A binder for this site on a BrnT family toxin from Acidobacteriota has to cover exposed aromatic rings while accommodating the charged side chains around them. Rings favor burial, whereas charges are costly to take out of water unless they find a partner. The binder here was a nanobody, and its structures and every change in binding were computed predictions, not measurements.

Target sequence: MKFTWDENKARKVKDEHKVEFDKIFDIFEDDFSLDIIDEKHSTPNETRFIIVGLTAEYGLIHLVYTMPSDEEIHFITARKAGKFYVEQYEENIRRT

Starting nanobody: EVQLVESGGGLVQAGGSLRLSCVASGITIDDDQSAWYRQPPGNERDWVATIIEGVEFYADSVKGRFTVSRDNAKNTLYLQMNSLEPEDTATYYCWDDDNKIWGQGTLVTVSS

This is the structural model for those sequences.
Amino acid sequence: MKFTWDENKARKVKDEHKVEFDKIFDIFEDDFSLDIIDEKHSTPNETRFIIVGLTAEYGLIHLVYTMPSDEEIHFITARKAGKFYVEQYEENIRRT
Amino acid sequence: EVQLVESGGGLVQAGGSLRLSCVASGITIDDDQSAWYRQPPGNERDWVATIIEGVEFYADSVKGRFTVSRDNAKNTLYLQMNSLEPEDTATYYCWDDDNKIWGQGTLVTVSS
Repeated sequence: MKFTWDENKARKVKDEHKVEFDKIFDIFEDDFSLDIIDEKHSTPNETRFIIVGLTAEYGLIHLVYTMPSDEEIHFITARKAGKFYVEQYEENIRRT
Repeated sequence: EVQLVESGGGLVQAGGSLRLSCVASGITIDDDQSAWYRQPPGNERDWVATIIEGVEFYADSVKGRFTVSRDNAKNTLYLQMNSLEPEDTATYYCWDDDNKIWGQGTLVTVSS
């Protein structure tokens, strides 16, 4: 599995959201993550995904990504999860 | 100064429609978590709708009747409320998660 991103976007995310993309790869190892397909912003050629999951560095993060191939995850943006996603994550834990 | 200002509330008959606006100043709401809540008279503030990265979420009680949207050019969050019921009577508030602030609220009264 290969992780990629646009370096200019990564710099903006770090500056504005205080999240470094290379420190959140463990989000994909969270068994209780919320996994959402953003159908509204997906195209036939590019599905946009959202994952809400725990990271060691930042706690609960929401990450927006695409999969250009079965072996590549391309990060678009990330930030610490807000009130709504925290509540949804906690609710998901109670259901599972 | 960071502010959220709701408008568009009022008195409406059951079955009617209203569109609420929440104008932000001092902040940008274009990619933040933004939400609408409501507080019925004598009750707790309840979640209504949330928009995050363009993905919309709704409380079951409003699903299919209400639509949340955002106009980034106007720095404004909207709530289109259709098929209003007396149970929708409440003060409606917008919420900006990035700055942890509420607006002042706008009163919606739905008469039967």

Residues are numbered sequentially along each chain, not by an antibody scheme. At the start, the nanobody's CDR2 and framework W47 lay against the target's helical F84 and Y85. CDR1 and CDR3 held the backbone near target K83 and formed salt bridges with R79, on a strand. Each variant was built on the running best and compared with it, and all substitutions were in the nanobody.

The first variant combined Q33E in CDR1 with E53D in CDR2. Q33 had touched target G82 and F84 and hydrogen-bonded to the K83 and F84 backbone, while E53 lay against V64. The pair was expected to help binding and became the running best. E33 kept both backbone bonds and the F84 contact, and D53 only grazed target H41 and V64. A carboxylate may accept those bonds better than an amide, though this variant could not separate the substitutions.

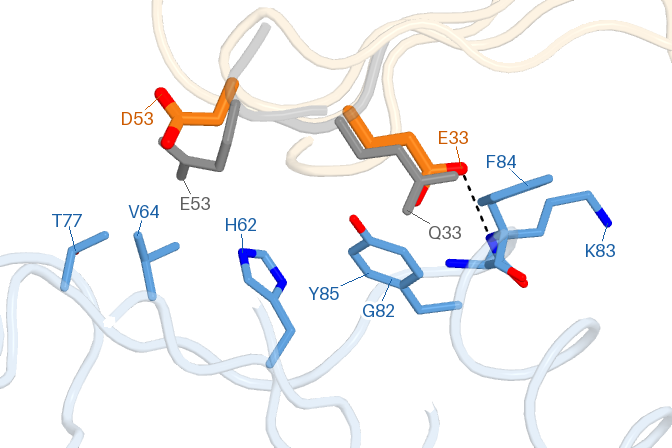
Q33E and E53D near target V64, K83 and F84, with old side chains gray, new ones orange and target residues blue. Each close-up shows one of several predicted models, with close polar atoms joined by dashes; the text counts only contacts that most of the models share.

F57A removed a CDR2 ring that rested on target F84 and Y85. This was expected to hurt badly. The complex could not be modelled with confidence, probably because a methyl group leaves much of that aromatic surface uncovered.

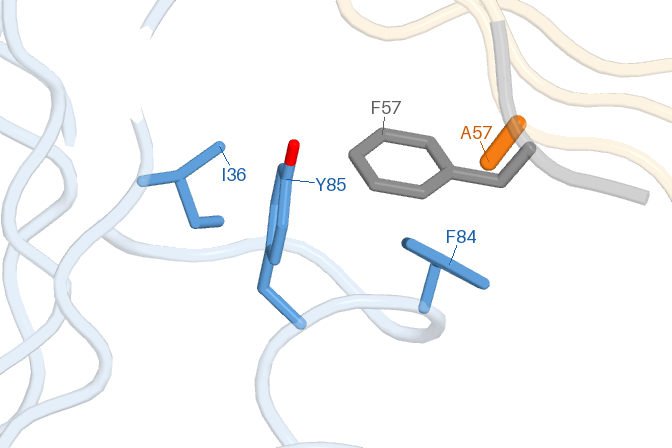
F57A with target I36, F84 and Y85.

I52L rearranged another CDR2 side chain touching target F84 and Y85. The predicted harm was large, and no reliable structure emerged. Leucine is as hydrophobic as isoleucine but branches farther from the backbone, so shape seemed to matter.

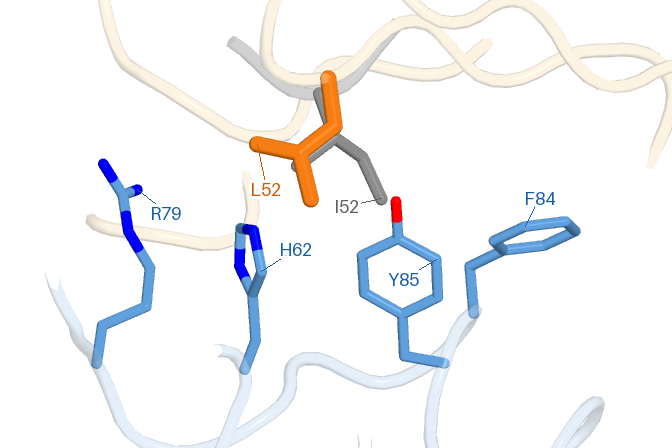
I52L with target F84 and Y85.

I52T and V55N made two CDR2 residues polar, the first on the target's aromatic pair and the second against its loop residue D38. Together they were expected to hurt. With the binding geometry uncertain, lost hydrophobic contact was a plausible but unconfirmed cause.

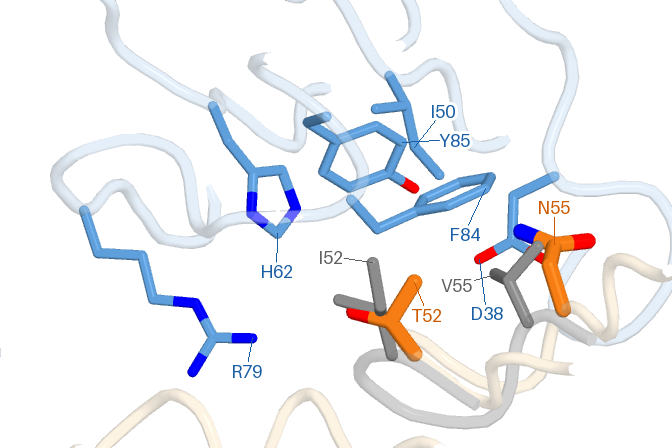
I52T and V55N with target D38, F84 and Y85.

Next came E33Y and W95Y. E33 bonded to the target's K83 and F84 backbone, and W95, in CDR3, leaned on K83. Predicted binding suffered greatly, and the nanobody had no dependable placement. A bulky ring at 33 may have disrupted the backbone bonds, but either substitution could have contributed.

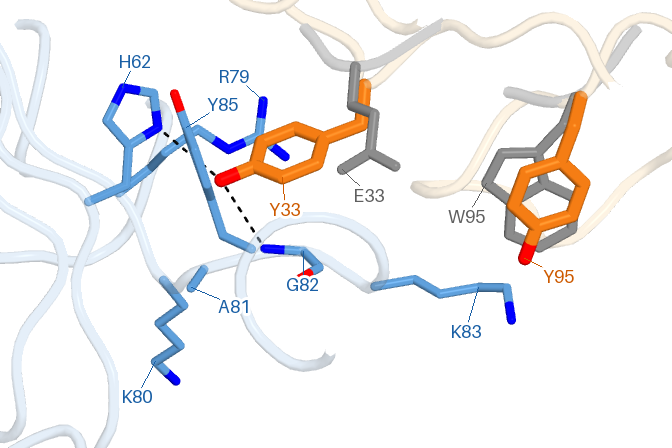
E33Y and W95Y with target G82 and K83.

V55Y enlarged the residue beside target D38. It was expected to hurt, so valine stayed. No trustworthy complex was available to explain why, although the ring may have needed more room than this spot offered.

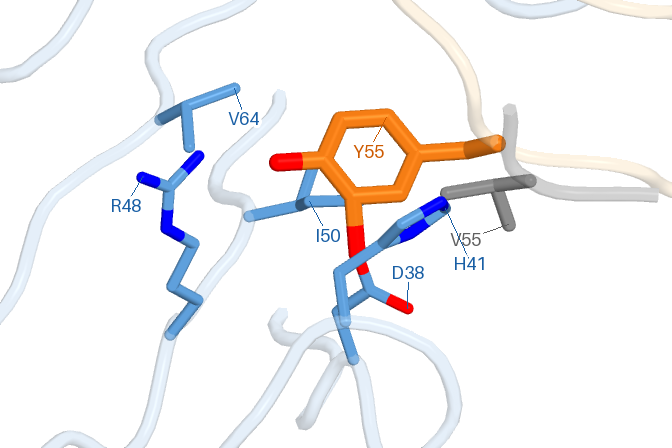
V55Y with target D38, H41 and I50.

F57Y added a hydroxyl to the ring on target F84 and Y85. This variant was expected to help and took over as the running best. Y57 preserved both contacts and hydrogen-bonded to Y85. The gain probably came from adding a polar bond without giving up any aromatic surface.

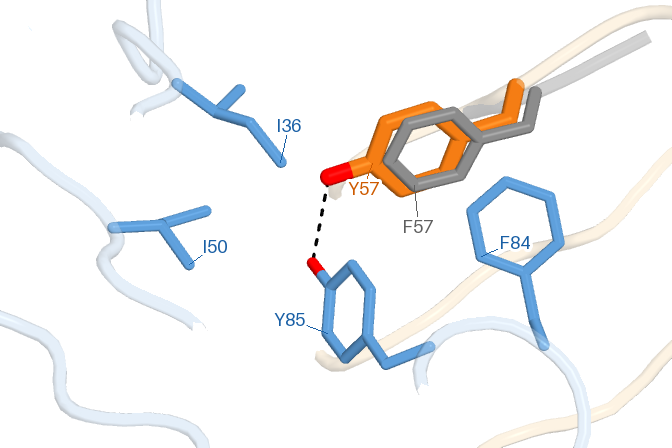
F57Y with target F84 and Y85.

D97N neutralized a CDR3 residue that touched target G82 and bonded to the K83 backbone. Predicted binding was essentially unchanged, and D97 was retained. N97 made the same contacts, while the backbone of nanobody D31 gained a hydrogen bond to target R79. Size and hydrogen bonding apparently counted for more than charge at 97.

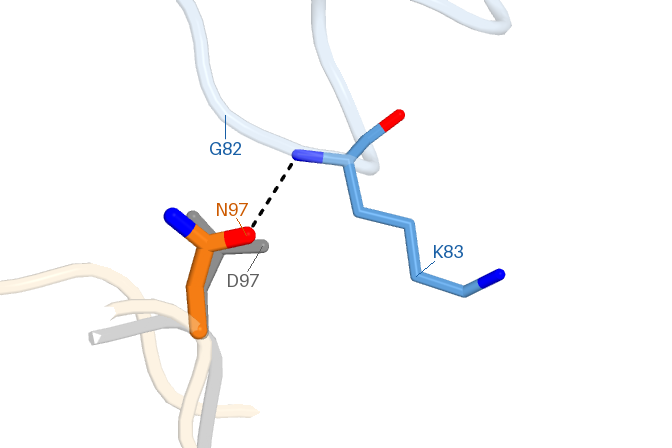
D97N with target G82 and K83.

E33Q restored the original amide in place of the glutamate that touched target F84 and bonded to the K83 and F84 backbone. The reversal was expected to hurt and was dropped. Q33 shifted toward target H62 and R79, bonding instead to the K80 and G82 backbone. This isolated position 33 and suggested that a carboxylate suits the start of the helix, where backbone NH groups lack partners.

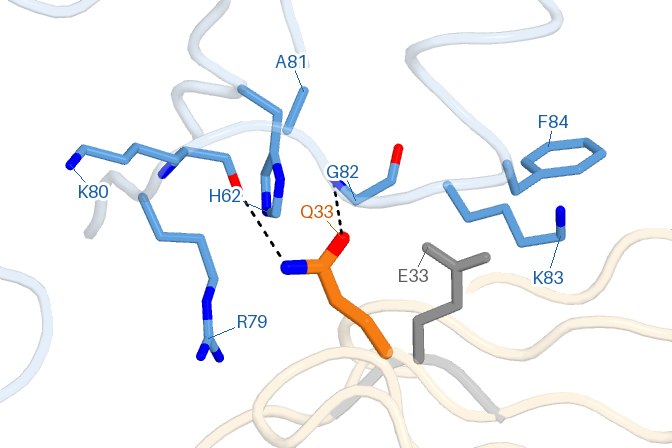
E33Q with target H62, R79, G82 and K83.

E33Y was then paired with T50G, replacing the same backbone-binding glutamate and removing a CDR2 side chain that touched target F84. The combination was expected to hurt severely and gave no credible arrangement. Both variants carrying Y33 had fared badly, but a gap left by glycine could also have been responsible here.

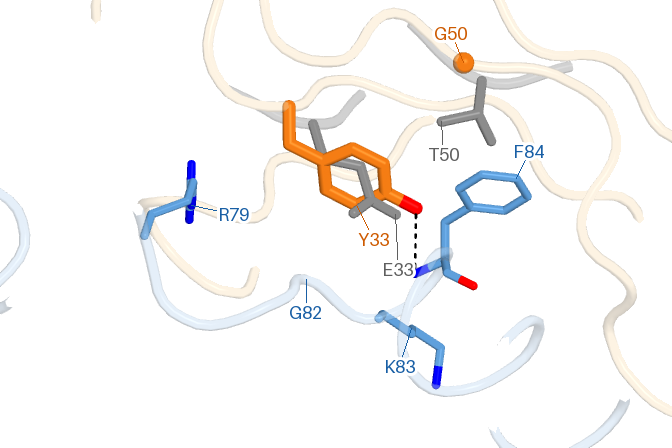
E33Y and T50G with target K83 and F84.

D97M put a longer, nonpolar chain where aspartate met target G82 and the K83 backbone. A large loss was predicted, with no convincing model of the complex. Unlike asparagine, methionine is a poor hydrogen-bond partner, which could explain the contrast.

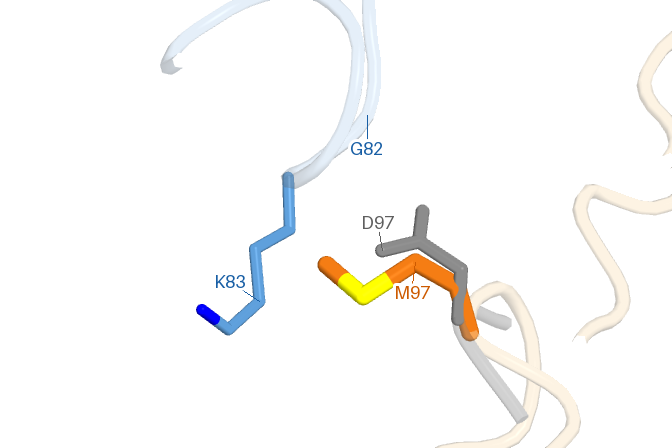
D97M with target G82 and K83.

I52V and Y57L shrank two residues covering target F84 and Y85, of which Y57 also bonded to Y85. These were expected to hurt greatly. How the proteins would meet was unclear, but less coverage and the missing hydroxyl were likely costs.

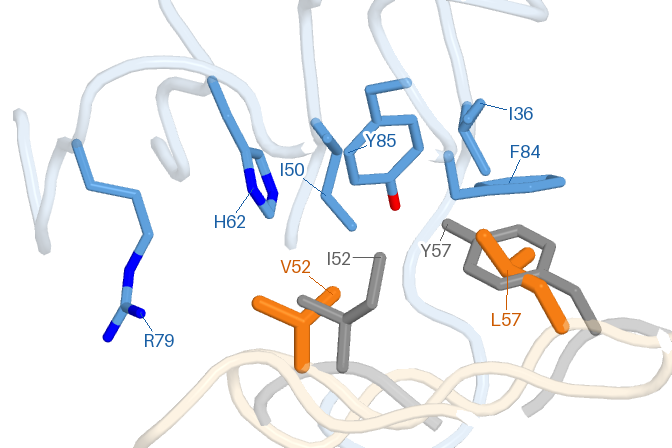
I52V and Y57L with target F84 and Y85.

E56R reversed the charge of a CDR2 residue that formed a salt bridge with target K40. The swap was expected to hurt and was not kept. R56 sat close to the lysine, presumably turning attraction into repulsion.

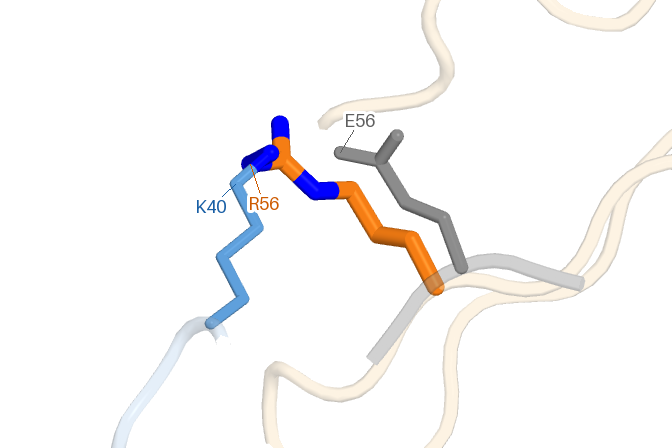
E56R with target K40.

E33T and V55T introduced threonine twice. E33 held the target's K83 and F84 backbone, whereas V55 by now only brushed D38, H41 and I50. The expected damage was heavy, and the interface could not be placed reliably. Threonine may be too short to reach the backbone from 33, though its effect was not isolated.

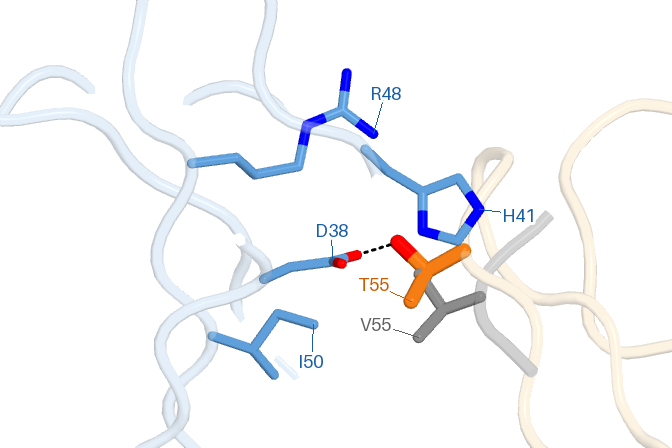
V55T with target D38, H41 and I50.

I52L returned alongside Y57M, again altering both contacts with target F84 and Y85 and the hydrogen bond to Y85. This pairing was expected to hurt. L52 touched target H62, R79 and Y85 but not F84, and M57 touched only F84. Nanobody D32 lost its R79 salt bridge, and E33 lost its K83 bond and F84 contact. New contacts from D31 to target R79 and V55 to D38 apparently could not compensate.

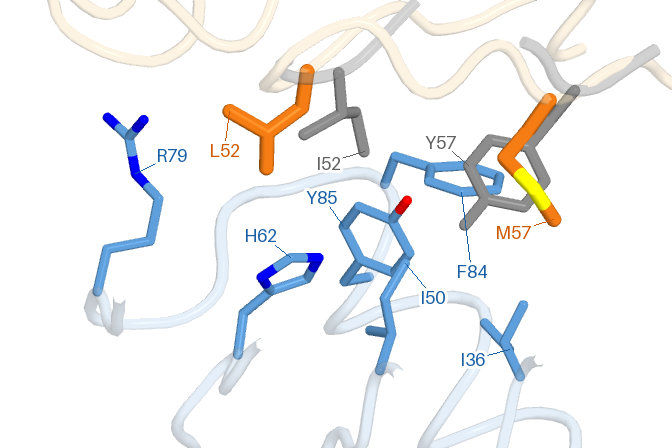
I52L and Y57M with target H62, R79, F84 and Y85.

T50V exchanged a hydroxyl for a methyl on a side chain against target F84. It was expected to help, making it the new running best. V50 still touched F84, probably offering a more hydrophobic surface of the same shape. Target R79 also changed partners, gaining a salt bridge with nanobody D53 and a bond to the D31 backbone while losing its bridge with D98.

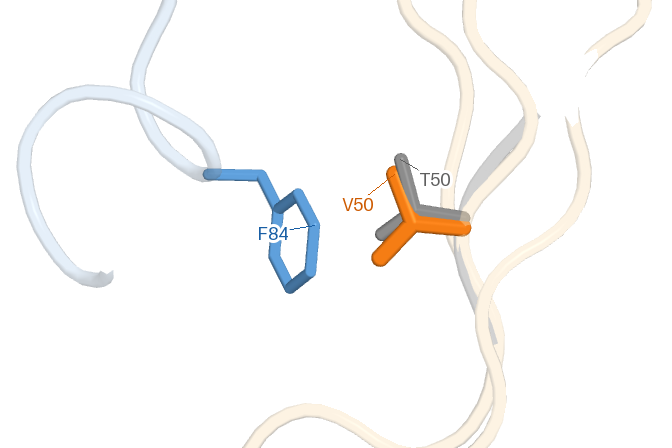
T50V with target F84.

I52V and D97Y altered the isoleucine on target F84 and Y85 and the aspartate at G82 and the K83 backbone. Together they were expected to hurt badly. V52 kept both aromatic contacts, but Y97 touched G82 without the backbone bond, and nanobody D31 lost its bond to target R79. That pattern pointed toward position 97 without clearing the valine.

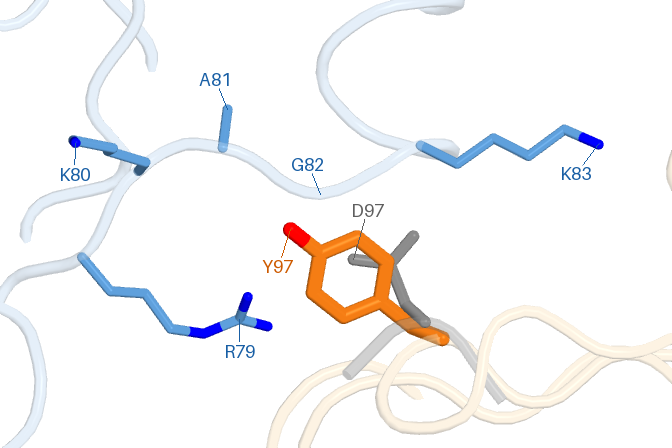
D97Y with target R79, G82 and K83.

D32E lengthened a CDR1 residue that now scarcely reached target R79, and W95Y replaced the tryptophan against K83. The two were expected to help, and both entered the running best. E32 packed against R79 and formed a salt bridge, while Y95 stayed on K83. Nanobody D31 lost its R79 bond and E33 its F84 packing. Glutamate's extra reach was a plausible benefit, although the credit could not be divided. Y95 was evidently tolerable here, adding suspicion to Y33 in their earlier pairing.

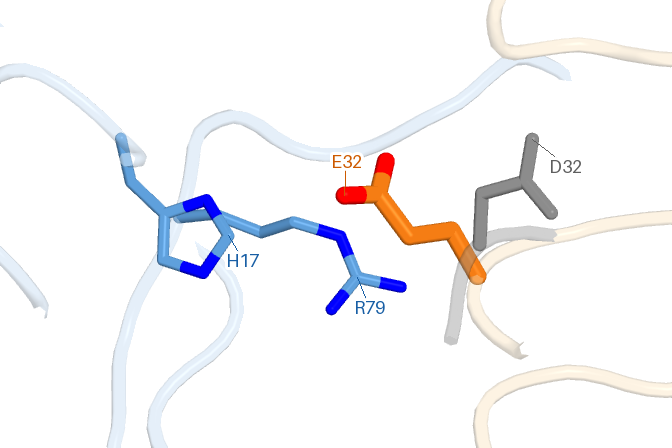
D32E with target H17 and R79.

That variant was the best overall, carrying D32E, Q33E, T50V, E53D, W95Y and F57Y. Its interface was modelled confidently, and it was predicted to bind far better than the start.

Final nanobody: EVQLVESGGGLVQAGGSLRLSCVASGITIDDEESAWYRQPPGNERDWVAVIIDGVEYYADSVKGRFTVSRDNAKNTLYLQMNSLEPEDTATYYCYDDDNKIWGQGTLVTVSS

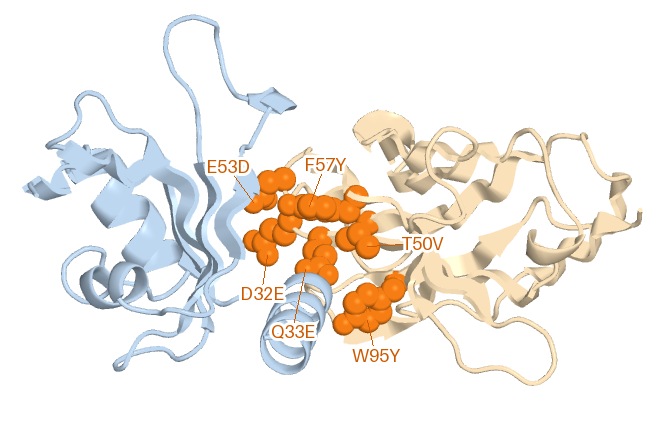
The final complex, with the target pale blue, the nanobody pale orange and side chains that differ from the start as orange spheres.

The predictions favored close hydrophobic coverage of target F84 and Y85, supplied by valine at nanobody position 50, isoleucine at 52 and tyrosine at 57, with W47 alongside. For the target backbone around K83 and F84, they favored glutamate at 33 and a small hydrogen-bond acceptor, aspartate or asparagine, at 97. In the best design, nanobody Y37, Y95 and W102 lay against target K83, while acidic residues at 32 and 53 paired with R79.

The predictions disfavored losing the ring at 57, bulky residues at 55 or 97, and positive charge at 56 near target K40. Every variant that replaced I52 or E33 was also expected to hurt, though most carried a second substitution. The favored changes were modest ones that preserved the aromatic contacts while refining a side chain's reach, charge or polarity.